User: The target is the USP8_dimer domain-containing protein from Panagrellus redivivus.

Target sequence: MPLIKVCQSLDSLYNIAMAYLTEKDIEKAFGYFLRFVDAVVEQLPKHPNYSSITPEYNDKLCRRTIHAISTAEKLKTEIFKSYCS

Starting antibody Fv, with heavy (HC) and light (LC) chains each numbered sequentially: VH: DVQLQESGPSLVKPSQTLSLTCSVTGDSVTSQSWSWIRKFPGNRLEYMGFVNRSGSTGYNPSLKSRISITRDTSKNQYYLDLNSVTTEDTATYYCANSKLDYWGQGTLVTVSA VL: DIVLTQSPATLSVTPGNSVSLSCRASQSIESGLHWYQQKSHESPRLLIKYADILESGIPSRFSGSGSGTDFTLSINSVETEDFGMYFCQQNTARISTFGGGTKLEIK

Co-folded model of the target and the binder:
């Protein structure tokens, strides 16, 4: 799969997670944030053309990854409180 | 073409529970996430919390020990309960969908002895 | 916790003049900033979504700009019906937050 298609898929995952978060569908938002983080942290670095990612796009991925991790942690806490109450 | 209407008491005494109802028409209460927002005297808005399509809730940390949001699918309504109110809870209360593009008209609740 | 800081708190303007209202986020929210108008005795009304997308039915004299942390709502040639409160709002966190508001009043 071309690197540009992989990057488009990452943008889509993040945008889907954000759409669910806006709607307060926290269970689905949590799942999509985790998929995004896994794709950026575990999958993307294995791409043959990974070194071709621009510094600008990498900065965007870093900001989104930090936001996704922080948000997923907060959503996890809320989901588990609802389940265990 | 969603319509929202708040109802409940306009006056509540300190230490009591403020209970409000939002009646939803034009959509099912289970088809979206629904929120409560309030506006204090002095025009400050505060997002209070939500109940989503699966029935999960999320609450503003400033309120989380005092707030409960529930829904009733048979009446197509959702509810706000705010415990142990003080005069600082005097505000206009709004129901809205969680995208915040549909709002009720608002209901003023005064907390006074 | 994303804090939205609006400035100025009050803006006095003569009808026909243009104004800009500022909203600053405590951390980057990309384009996840929305603008609401609230007139006396009315519910909030969505004006601009996602920083710069005009909501259907809103006059074109309203526009939004910005990305990241600094956002602006502009009203070109203010009309008498535009006076009231303006709020920015974000939905990029689990709990939404609002700015403190800017009151637009007649000079």
């Amino acid at each position: 799969m071309p690197l540009i298609k992989v990057c488009q898929s990452l943008d889509s995952l993040y945008n889907i997670a954000m759409a669910y978060l806006t709607e307060k569908d926290i269970e689905k938002a949590f799942g999509y944030f985790l998929r995004f983080v896994d794709a950026v942290v575990e999958q993307l670095p294995k791409h043959p053309n990974y070194s071709s990612i621009t510094p600008e796009y990498n900065d965007k991925l870093c900001r989104r990854t930090i936001h996704a991790i922080s948000t997923a942690e907060k959503l996890k806490t809320e989901i588990f409180k609802s389940y265990c109450s | 073409d969603v319509q929202l209407q708040e109802s409940g008491p306009s006056l509540v005494k300190p230490s009591q529970t403020l209970s409000l109802t939002c009646s939803v028409t034009g959509d099912s209460v289970t088809s979206q996430s629904w929120s409560w927002i309030r506006k204090f005297p002095g025009n400050r808005l505060e997002y209070m919390g939500f109940v989503n399509r699966s029935g999960s809730t999320g609450y503003n940390p400033s309120l989380k020990s005092r707030i409960s949001i529930t829904r009733d699918t048979s009446k197509n309504q959702y509810y706000l309960d705010l415990n142990s109110v003080t005069t600082e809870d005097t505000a206009t209360y709004y129901c809205a969908n969680s995208k915040l593009d549909y709002w009720g008209q608002g209901t003023l609740v005064t907390v006074s002895a | 916790d994303i804090v939205l800081t609006q400035s100025p708190a009050t803006l006095s303007v003569t009808p026909g003049n243009s104004v800009s209202l500022s909203c600053r986020a405590s951390q980057s929210i990309e384009s996840g900033l929305h603008w609401y108008q609230q007139k006396s005795h009315e519910s909030p009304r969505l004006l601009i979504k996602y920083a710069d997308i005009l909501e259907s039915g809103i006059p074109s004299r309203f526009s939004g700009s910005g990305s990241g942390t600094d956002f602006t709502l502009s009203i070109n040639s203010v009309e008498t019906e535009d006076f009231g409160m303006y709020f920015c709002q974000q939905n990029t966190a689990r709990i939404s937050t609002f700015g403190g508001g800017t009151k637009l009043e007649i000079k």

All structures and effects here are predictions, with no binding measurements behind them.

What does S to R at HC position 33 do?

Model: It is predicted to destabilize the complex greatly. HC S33 hydrogen-bonds to the backbone of target E23, whereas the arginine candidate cannot be placed reliably. There may be too little room for a long side chain.

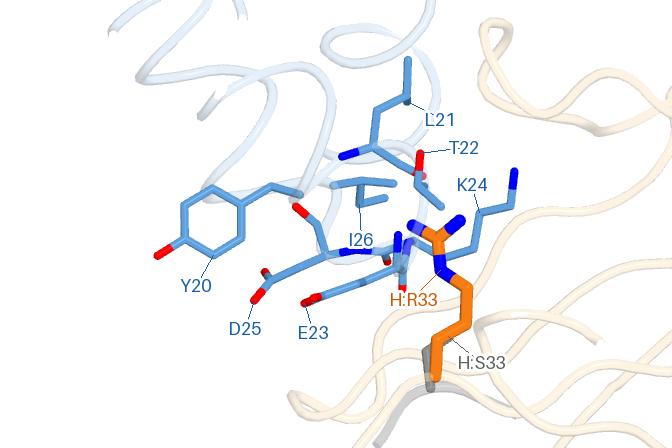
S to R at HC position 33 is overlaid on the earlier pose near target E23 and K24, with the old side chain gray, the new one orange and target residues blue. Each close-up shows one of several predicted models, with close polar atoms joined by dashes; a bond that most other predictions lack is treated as absent in the text.

User: What about F to V at HC position 50, Y to L at HC 59, S to Y at HC 98 and S to V at LC 96?

Model: Predicted binding is weaker than for the starting design. HC V50 keeps target K24 but loses I26, and LC V96 cannot make serine's hydrogen bond to K24. HC Y98 shifts to target T22 and E23, while HC L59 has no lasting contact. Several polar links to target D25 and E27 also disappear, so the cause may be shared.

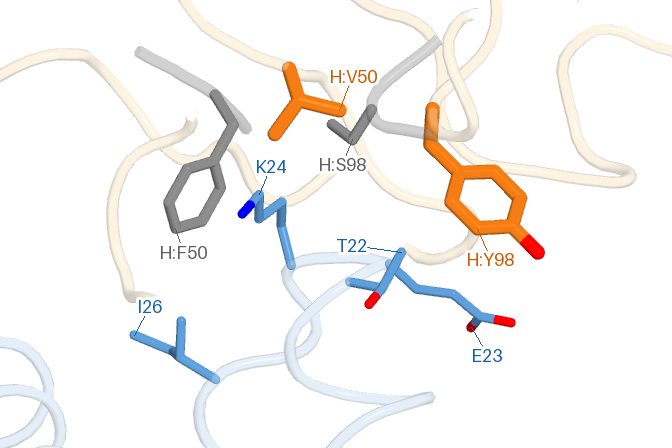
S to Y at HC 98 and F to V at HC 50 appear with target T22, E23, K24 and I26.

User: And T to A at LC position 92?

Model: This substitution is predicted to stabilize the complex and is carried forward. Alanine trades packing on target M18 for packing on H67, keeping its backbone hydrogen bond to that histidine. LC E30 gains a salt bridge to target R63 and HC Y47 meets target K24, though LC A93 loses a backbone bond. The smaller side chain may let the interface settle differently.

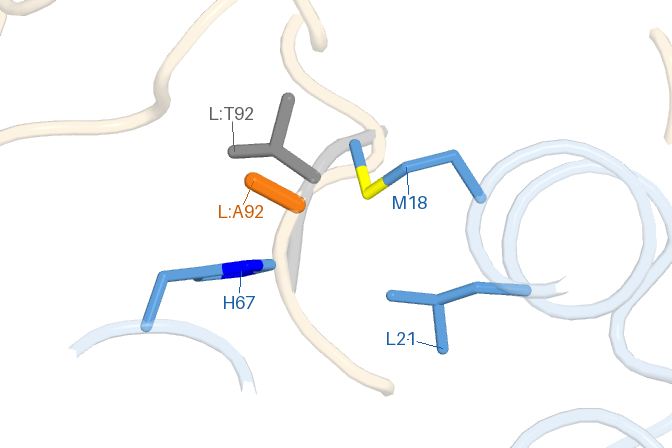
T to A at LC 92 is shown beside target M18, L21 and H67.

User: How does E to F at LC position 30 fare?

Model: Predicted binding is much weaker than for the best design so far. Phenylalanine lies against target R63, R64 and H67 but cannot replace glutamate's salt bridges to the two arginines. HC R53 also loses its bridge to target E23. This basic patch probably favors an acidic partner nearby.

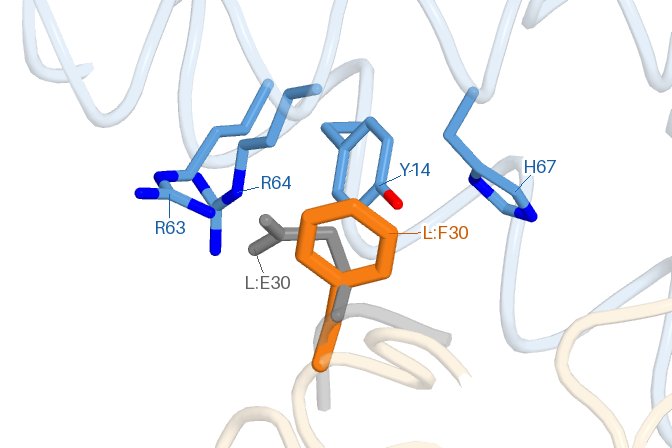
E to F at LC 30 is drawn with target Y14, R63, R64 and H67.

User: What if N to I at HC position 52, K to R at HC 99 and A to Y at LC 92 are combined?

Model: Together they are predicted to destabilize the complex severely. HC I52 replaces hydrogen bonds to target E27 and the K24 backbone with packing alone. HC R99 adds a salt bridge to target E23 and LC Y92 reaches target M18, but these gains apparently fail to compensate.

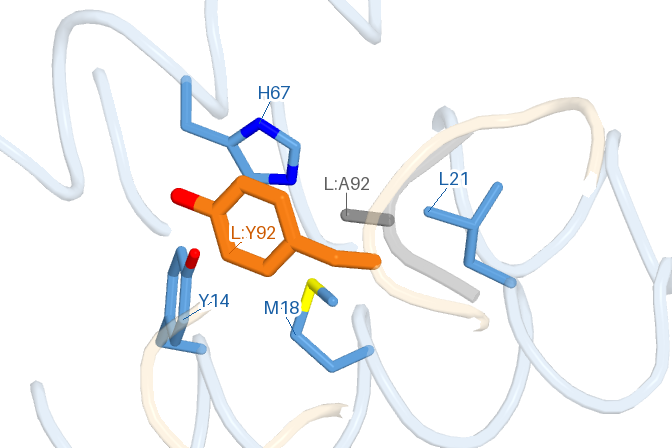
A to Y at LC 92 appears among target Y14, M18, L21 and H67.

User: How about F to Q at HC position 50, R to E at HC 53, H to Y at LC 34 and A to K at LC 92?

Model: Predicted binding is far weaker, and no dependable arrangement emerges. The candidate removes the HC F50 ring from target K24 and I26, and puts an acid where HC R53 pairs with target E23. Either could hurt, but the LC substitutions cannot be excluded.

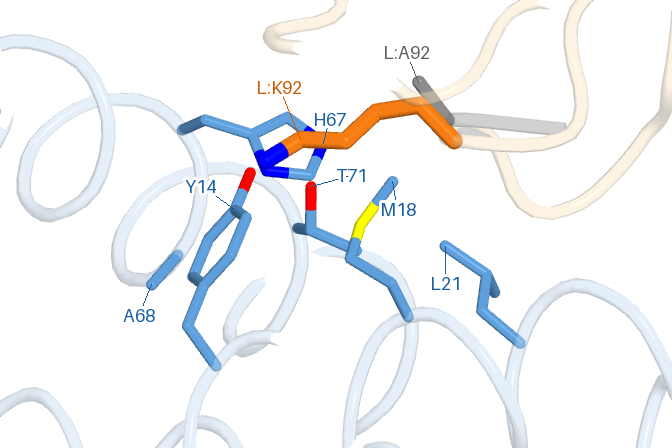
A to K at LC 92 is superimposed on the earlier pose near target M18, H67 and T71.

User: What comes of S to N at HC position 98, with Y to P at LC 50, I to M at LC 95 and S to G at LC 96?

Model: A large destabilization is predicted. Beforehand, HC S98 rests against target E23 and K24, while LC Y50 and LC S96 hydrogen-bond to target T22 and K24 respectively. The candidate's placement is too uncertain for contacts to explain the result.

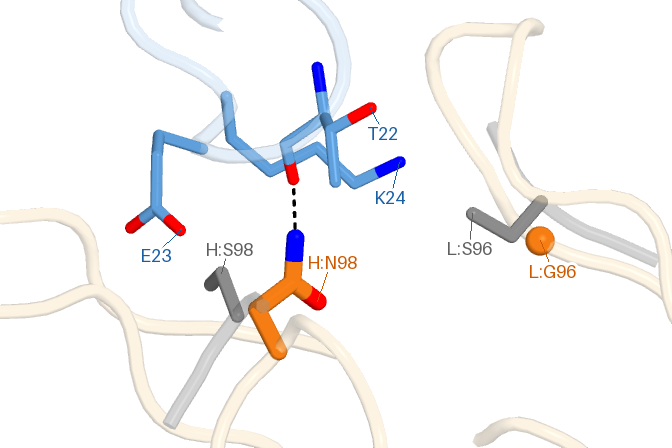
S to N at HC 98 and S to G at LC 96 are shown with target T22, E23 and K24.

User: And S to R at HC position 54, S to E at LC 31 and R to L at LC 94?

Model: Predicted binding is stronger, and all three join the best design so far. HC R54 turns a hydrogen bond to target E27 into a salt bridge, and LC E31 pairs with target R64. LC L94 gives up a bridge to target E78 but nestles against the nonpolar L21 and L75. Charge matching and hydrophobic packing may both contribute.

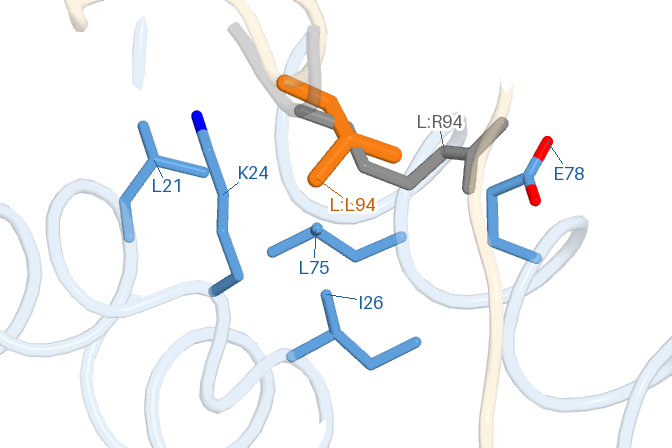
R to L at LC 94 is drawn among target L21, K24, I26, L75 and E78.

User: What happens with R to S at HC position 54, E to P at LC 31 and L to R at LC 94?

Model: This candidate is predicted to destabilize the complex. HC S54 returns to a hydrogen bond with target E27, and LC P31 exchanges the bridge to target R64 for contact with Y14 and M18. LC R94 recovers its bridge to target E78 but leaves L21. The separate effects remain unresolved.

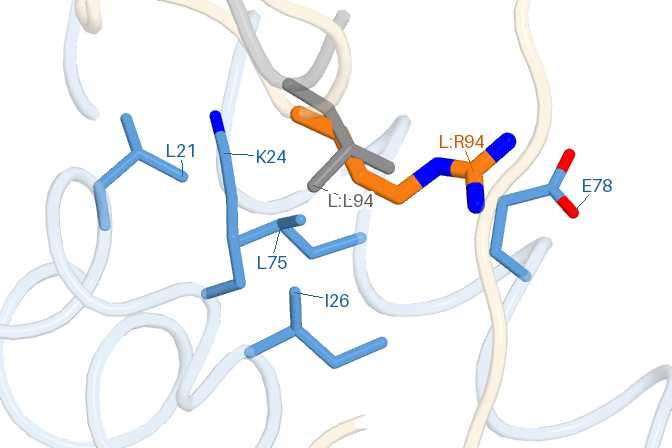
L to R at LC 94 appears with target L21, I26, L75 and E78.

User: What about R to L at HC position 54, H to R at LC 34, Y to N at LC 50 and L to I at LC 94?

Model: Predicted binding is essentially unchanged, so none is kept. HC L54 touches target E27 without a salt bridge, LC N50 loses the bond to target T22, and LC R34 only grazes that threonine. LC I94 stays on target L75 and adds K74. The contacts do not show what offsets the losses.

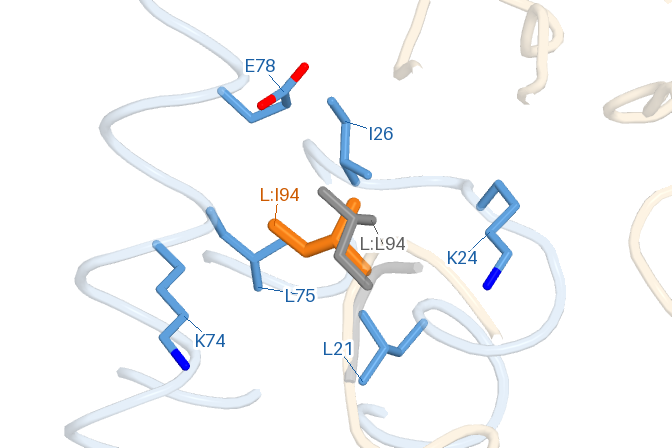
L to I at LC 94 is shown near target L21, K74, L75 and E78.

User: How do R to H at HC position 53, S to L at HC 56 and K to L at HC 99 do?

Model: They weaken predicted binding. HC H53 touches target D25 without the former salt bridge, HC L56 leaves target I26 and E27 for S82, and HC L99 moves from target E23 to T22. HC S33 and HC N52 lose hydrogen bonds too, plausibly leaving this acidic stretch short of polar partners.

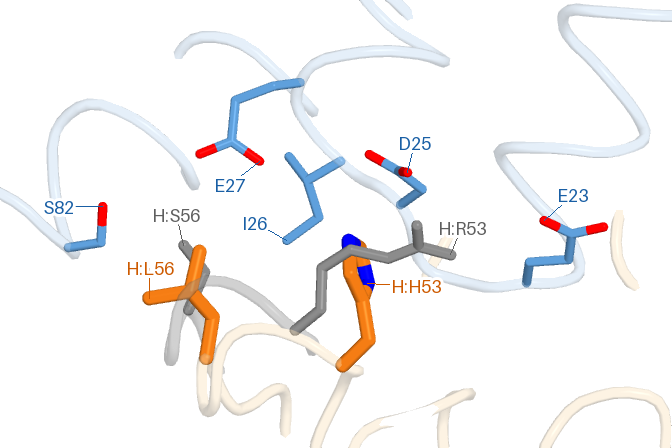
S to L at HC 56 and R to H at HC 53 appear with target D25, I26, E27 and S82.

User: And S to G at HC position 33?

Model: Predicted stability stays about the same, and serine is retained. Glycine loses the hydrogen bond to the target E23 backbone, so that bond seems dispensable. Arginine's earlier penalty therefore probably reflects the added side chain rather than the missing hydroxyl.

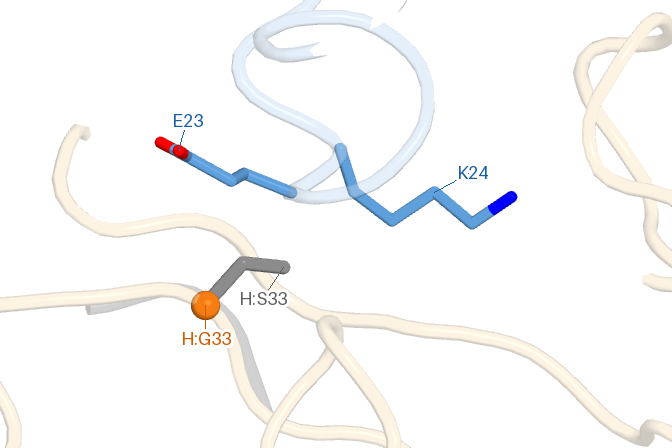
S to G at HC 33 is drawn beside target E23 and K24.

User: What follows from E to R at LC position 30, Y to P at LC 50 and L to I at LC 94?

Model: There is no clear change in predicted binding, and the best design so far stands. LC R30 loses the bridges to target R63 and R64, LC P50 loses target T22, and LC I94 again meets target K74 and L75. The tolerance is surprising given phenylalanine's effect at LC 30. Perhaps LC E31, absent from that candidate, now supplies the acid.

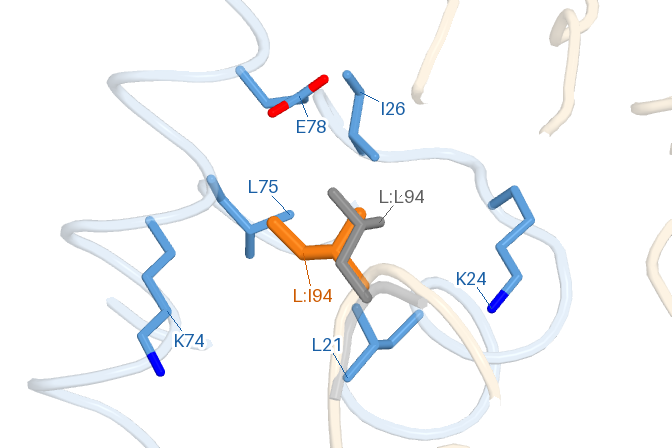
L to I at LC 94 appears alongside target K24, K74 and L75.

User: How about R to K at HC position 54, S to N at HC 98 and Y to L at LC 50?

Model: These are predicted to destabilize the complex substantially. Despite keeping the charge, HC K54 only brushes target D25 and E27. HC N98 gains hydrogen bonds to target T22 and E23 but leaves K24, and LC L50 loses its hold on the target. HC Y47, F50 and N52 also lose contacts, suggesting a wider disturbance.

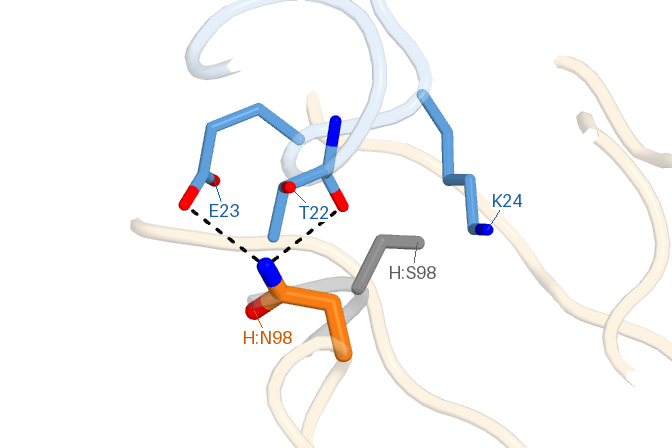
S to N at HC 98 is shown with target T22, E23 and K24.

User: What about F to V at HC position 50, N to S at HC 52, I to F at LC 29 and L to V at LC 94?

Model: Predicted binding becomes much weaker. HC V50 again loses target I26, HC S52 loses the target K24 backbone, and LC V94 packs only against target L75. LC F29 makes no stable contact, and HC R54 loses its salt bridge. The three shorter side chains may fill the interface less well.

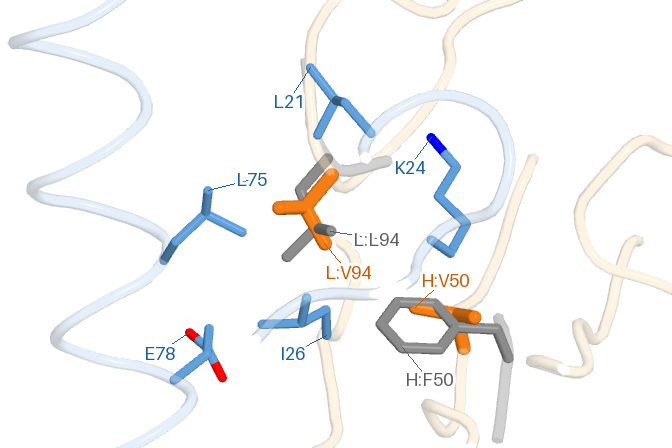
L to V at LC 94 and F to V at HC 50 appear among target L21, K24, I26 and L75.

User: And F to Y at HC position 50, N to H at HC 52, Y to S at LC 50 and L to E at LC 94?

Model: The set is predicted to destabilize the complex sharply. LC E94 leaves target L21 and L75 and sits near E78, where like charges probably repel. HC Y50 loses target I26, HC H52 trades both hydrogen bonds for contact with target D25, and LC S50 loses target T22. No single cause is isolated.

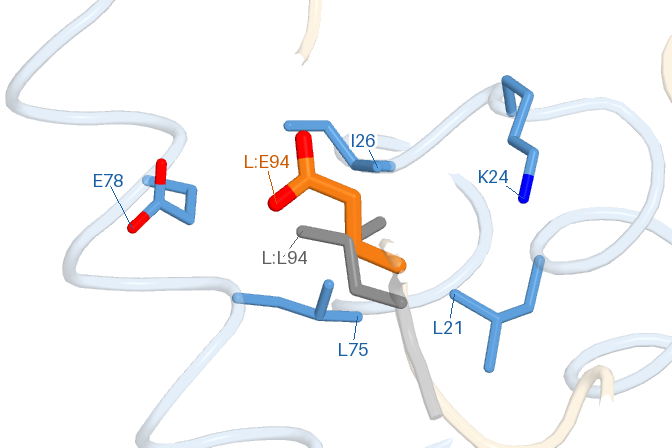
L to E at LC 94 is drawn with target L21, I26, L75 and E78.

User: What do S to G at HC position 33, R to K at HC 53, S to A at HC 98 and N to V at LC 91 give?

Model: They are predicted to stabilize the complex, and all four are kept. HC A98 preserves packing on target E23 and K24, while the other three give up polar bonds and touch the target only lightly. Elsewhere, HC N52 gains packing on target K24, LC L94 reaches target I26 and LC Y50 bonds to the target M18 backbone, though LC S96 loses its hydrogen bond. A closer overall fit may explain the gain.

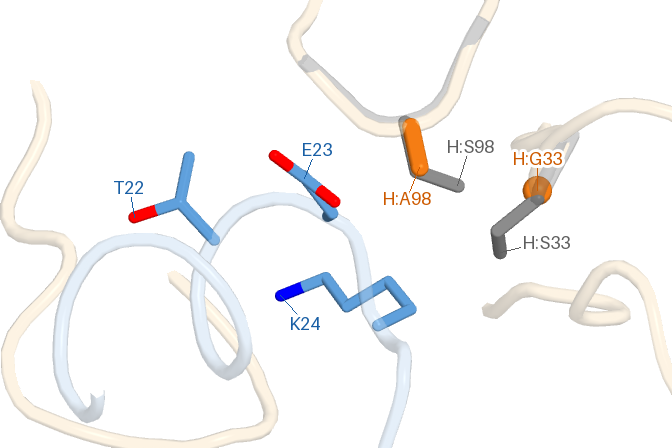
S to A at HC 98 and S to G at HC 33 are shown beside target T22, E23 and K24.

User: How does S to G at HC position 56 fare?

Model: Predicted binding is about level, so serine stays. Glycine loses packing on target I26 and a hydrogen bond to E27, and HC N52 also lets go of that glutamate. These contacts appear dispensable here, perhaps because HC R54 also serves target E27.

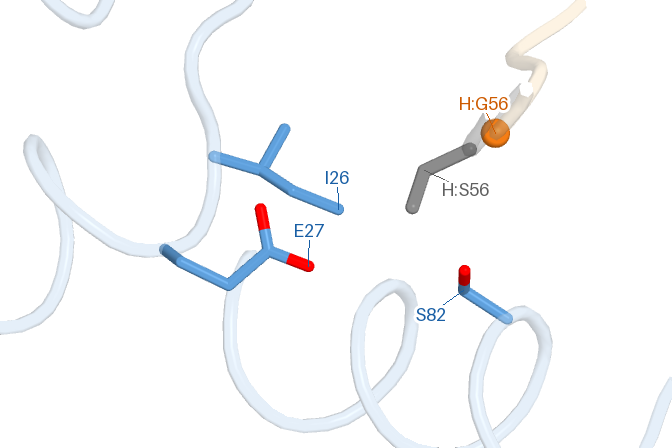
S to G at HC 56 appears with target I26, E27 and S82.

User: Which design is best overall, and what does this target want from a binder?

Model: The best carries HC G33, K53, R54 and A98 with LC E31, V91, A92 and L94. Its predicted binding is far stronger than the starting design's, and its interface is modelled with confidence.

Its sequence: VH: DVQLQESGPSLVKPSQTLSLTCSVTGDSVTSQGWSWIRKFPGNRLEYMGFVNKRGSTGYNPSLKSRISITRDTSKNQYYLDLNSVTTEDTATYYCANAKLDYWGQGTLVTVSA VL: DIVLTQSPATLSVTPGNSVSLSCRASQSIEEGLHWYQQKSHESPRLLIKYADILESGIPSRFSGSGSGTDFTLSINSVETEDFGMYFCQQVAALISTFGGGTKLEIK

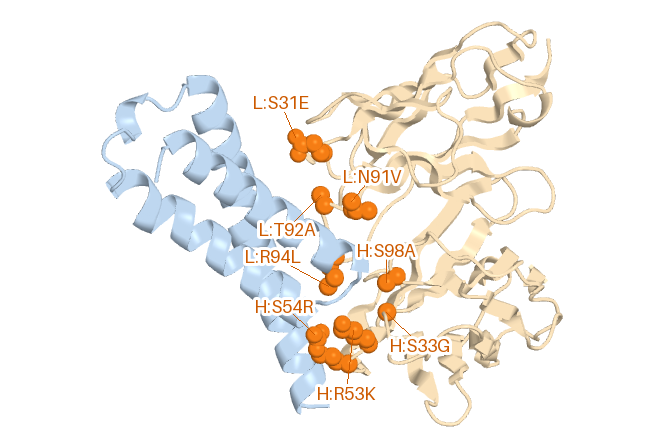
The whole final complex shows the target in pale blue and the binder in pale orange, with side chains that differ from the start as orange spheres.

The predictions favor a close grip on target E23 through E27. HC Y47 and F50 put aromatic rings against target K24, HC N52 hydrogen-bonds to its backbone, and arginine at HC 54 pairs with target D25 and E27, although it also lies near K28. Leucine at LC 94 suits the nonpolar patch of target L21, I26 and L75, with isoleucine apparently tolerated. Acidic side chains at LC 30 and 31 complement target R63 and R64, and one may suffice. Small residues are favored at HC 33, HC 98 and LC 92.

The clearest things to avoid are arginine at HC 33 and phenylalanine at LC 30 without a neighboring acid. With less certainty, since the substitutions come in groups, the predictions also disfavor replacing HC F50 or N52, enlarging HC 98 or LC 92, and placing an acid at LC 94 beside target E78.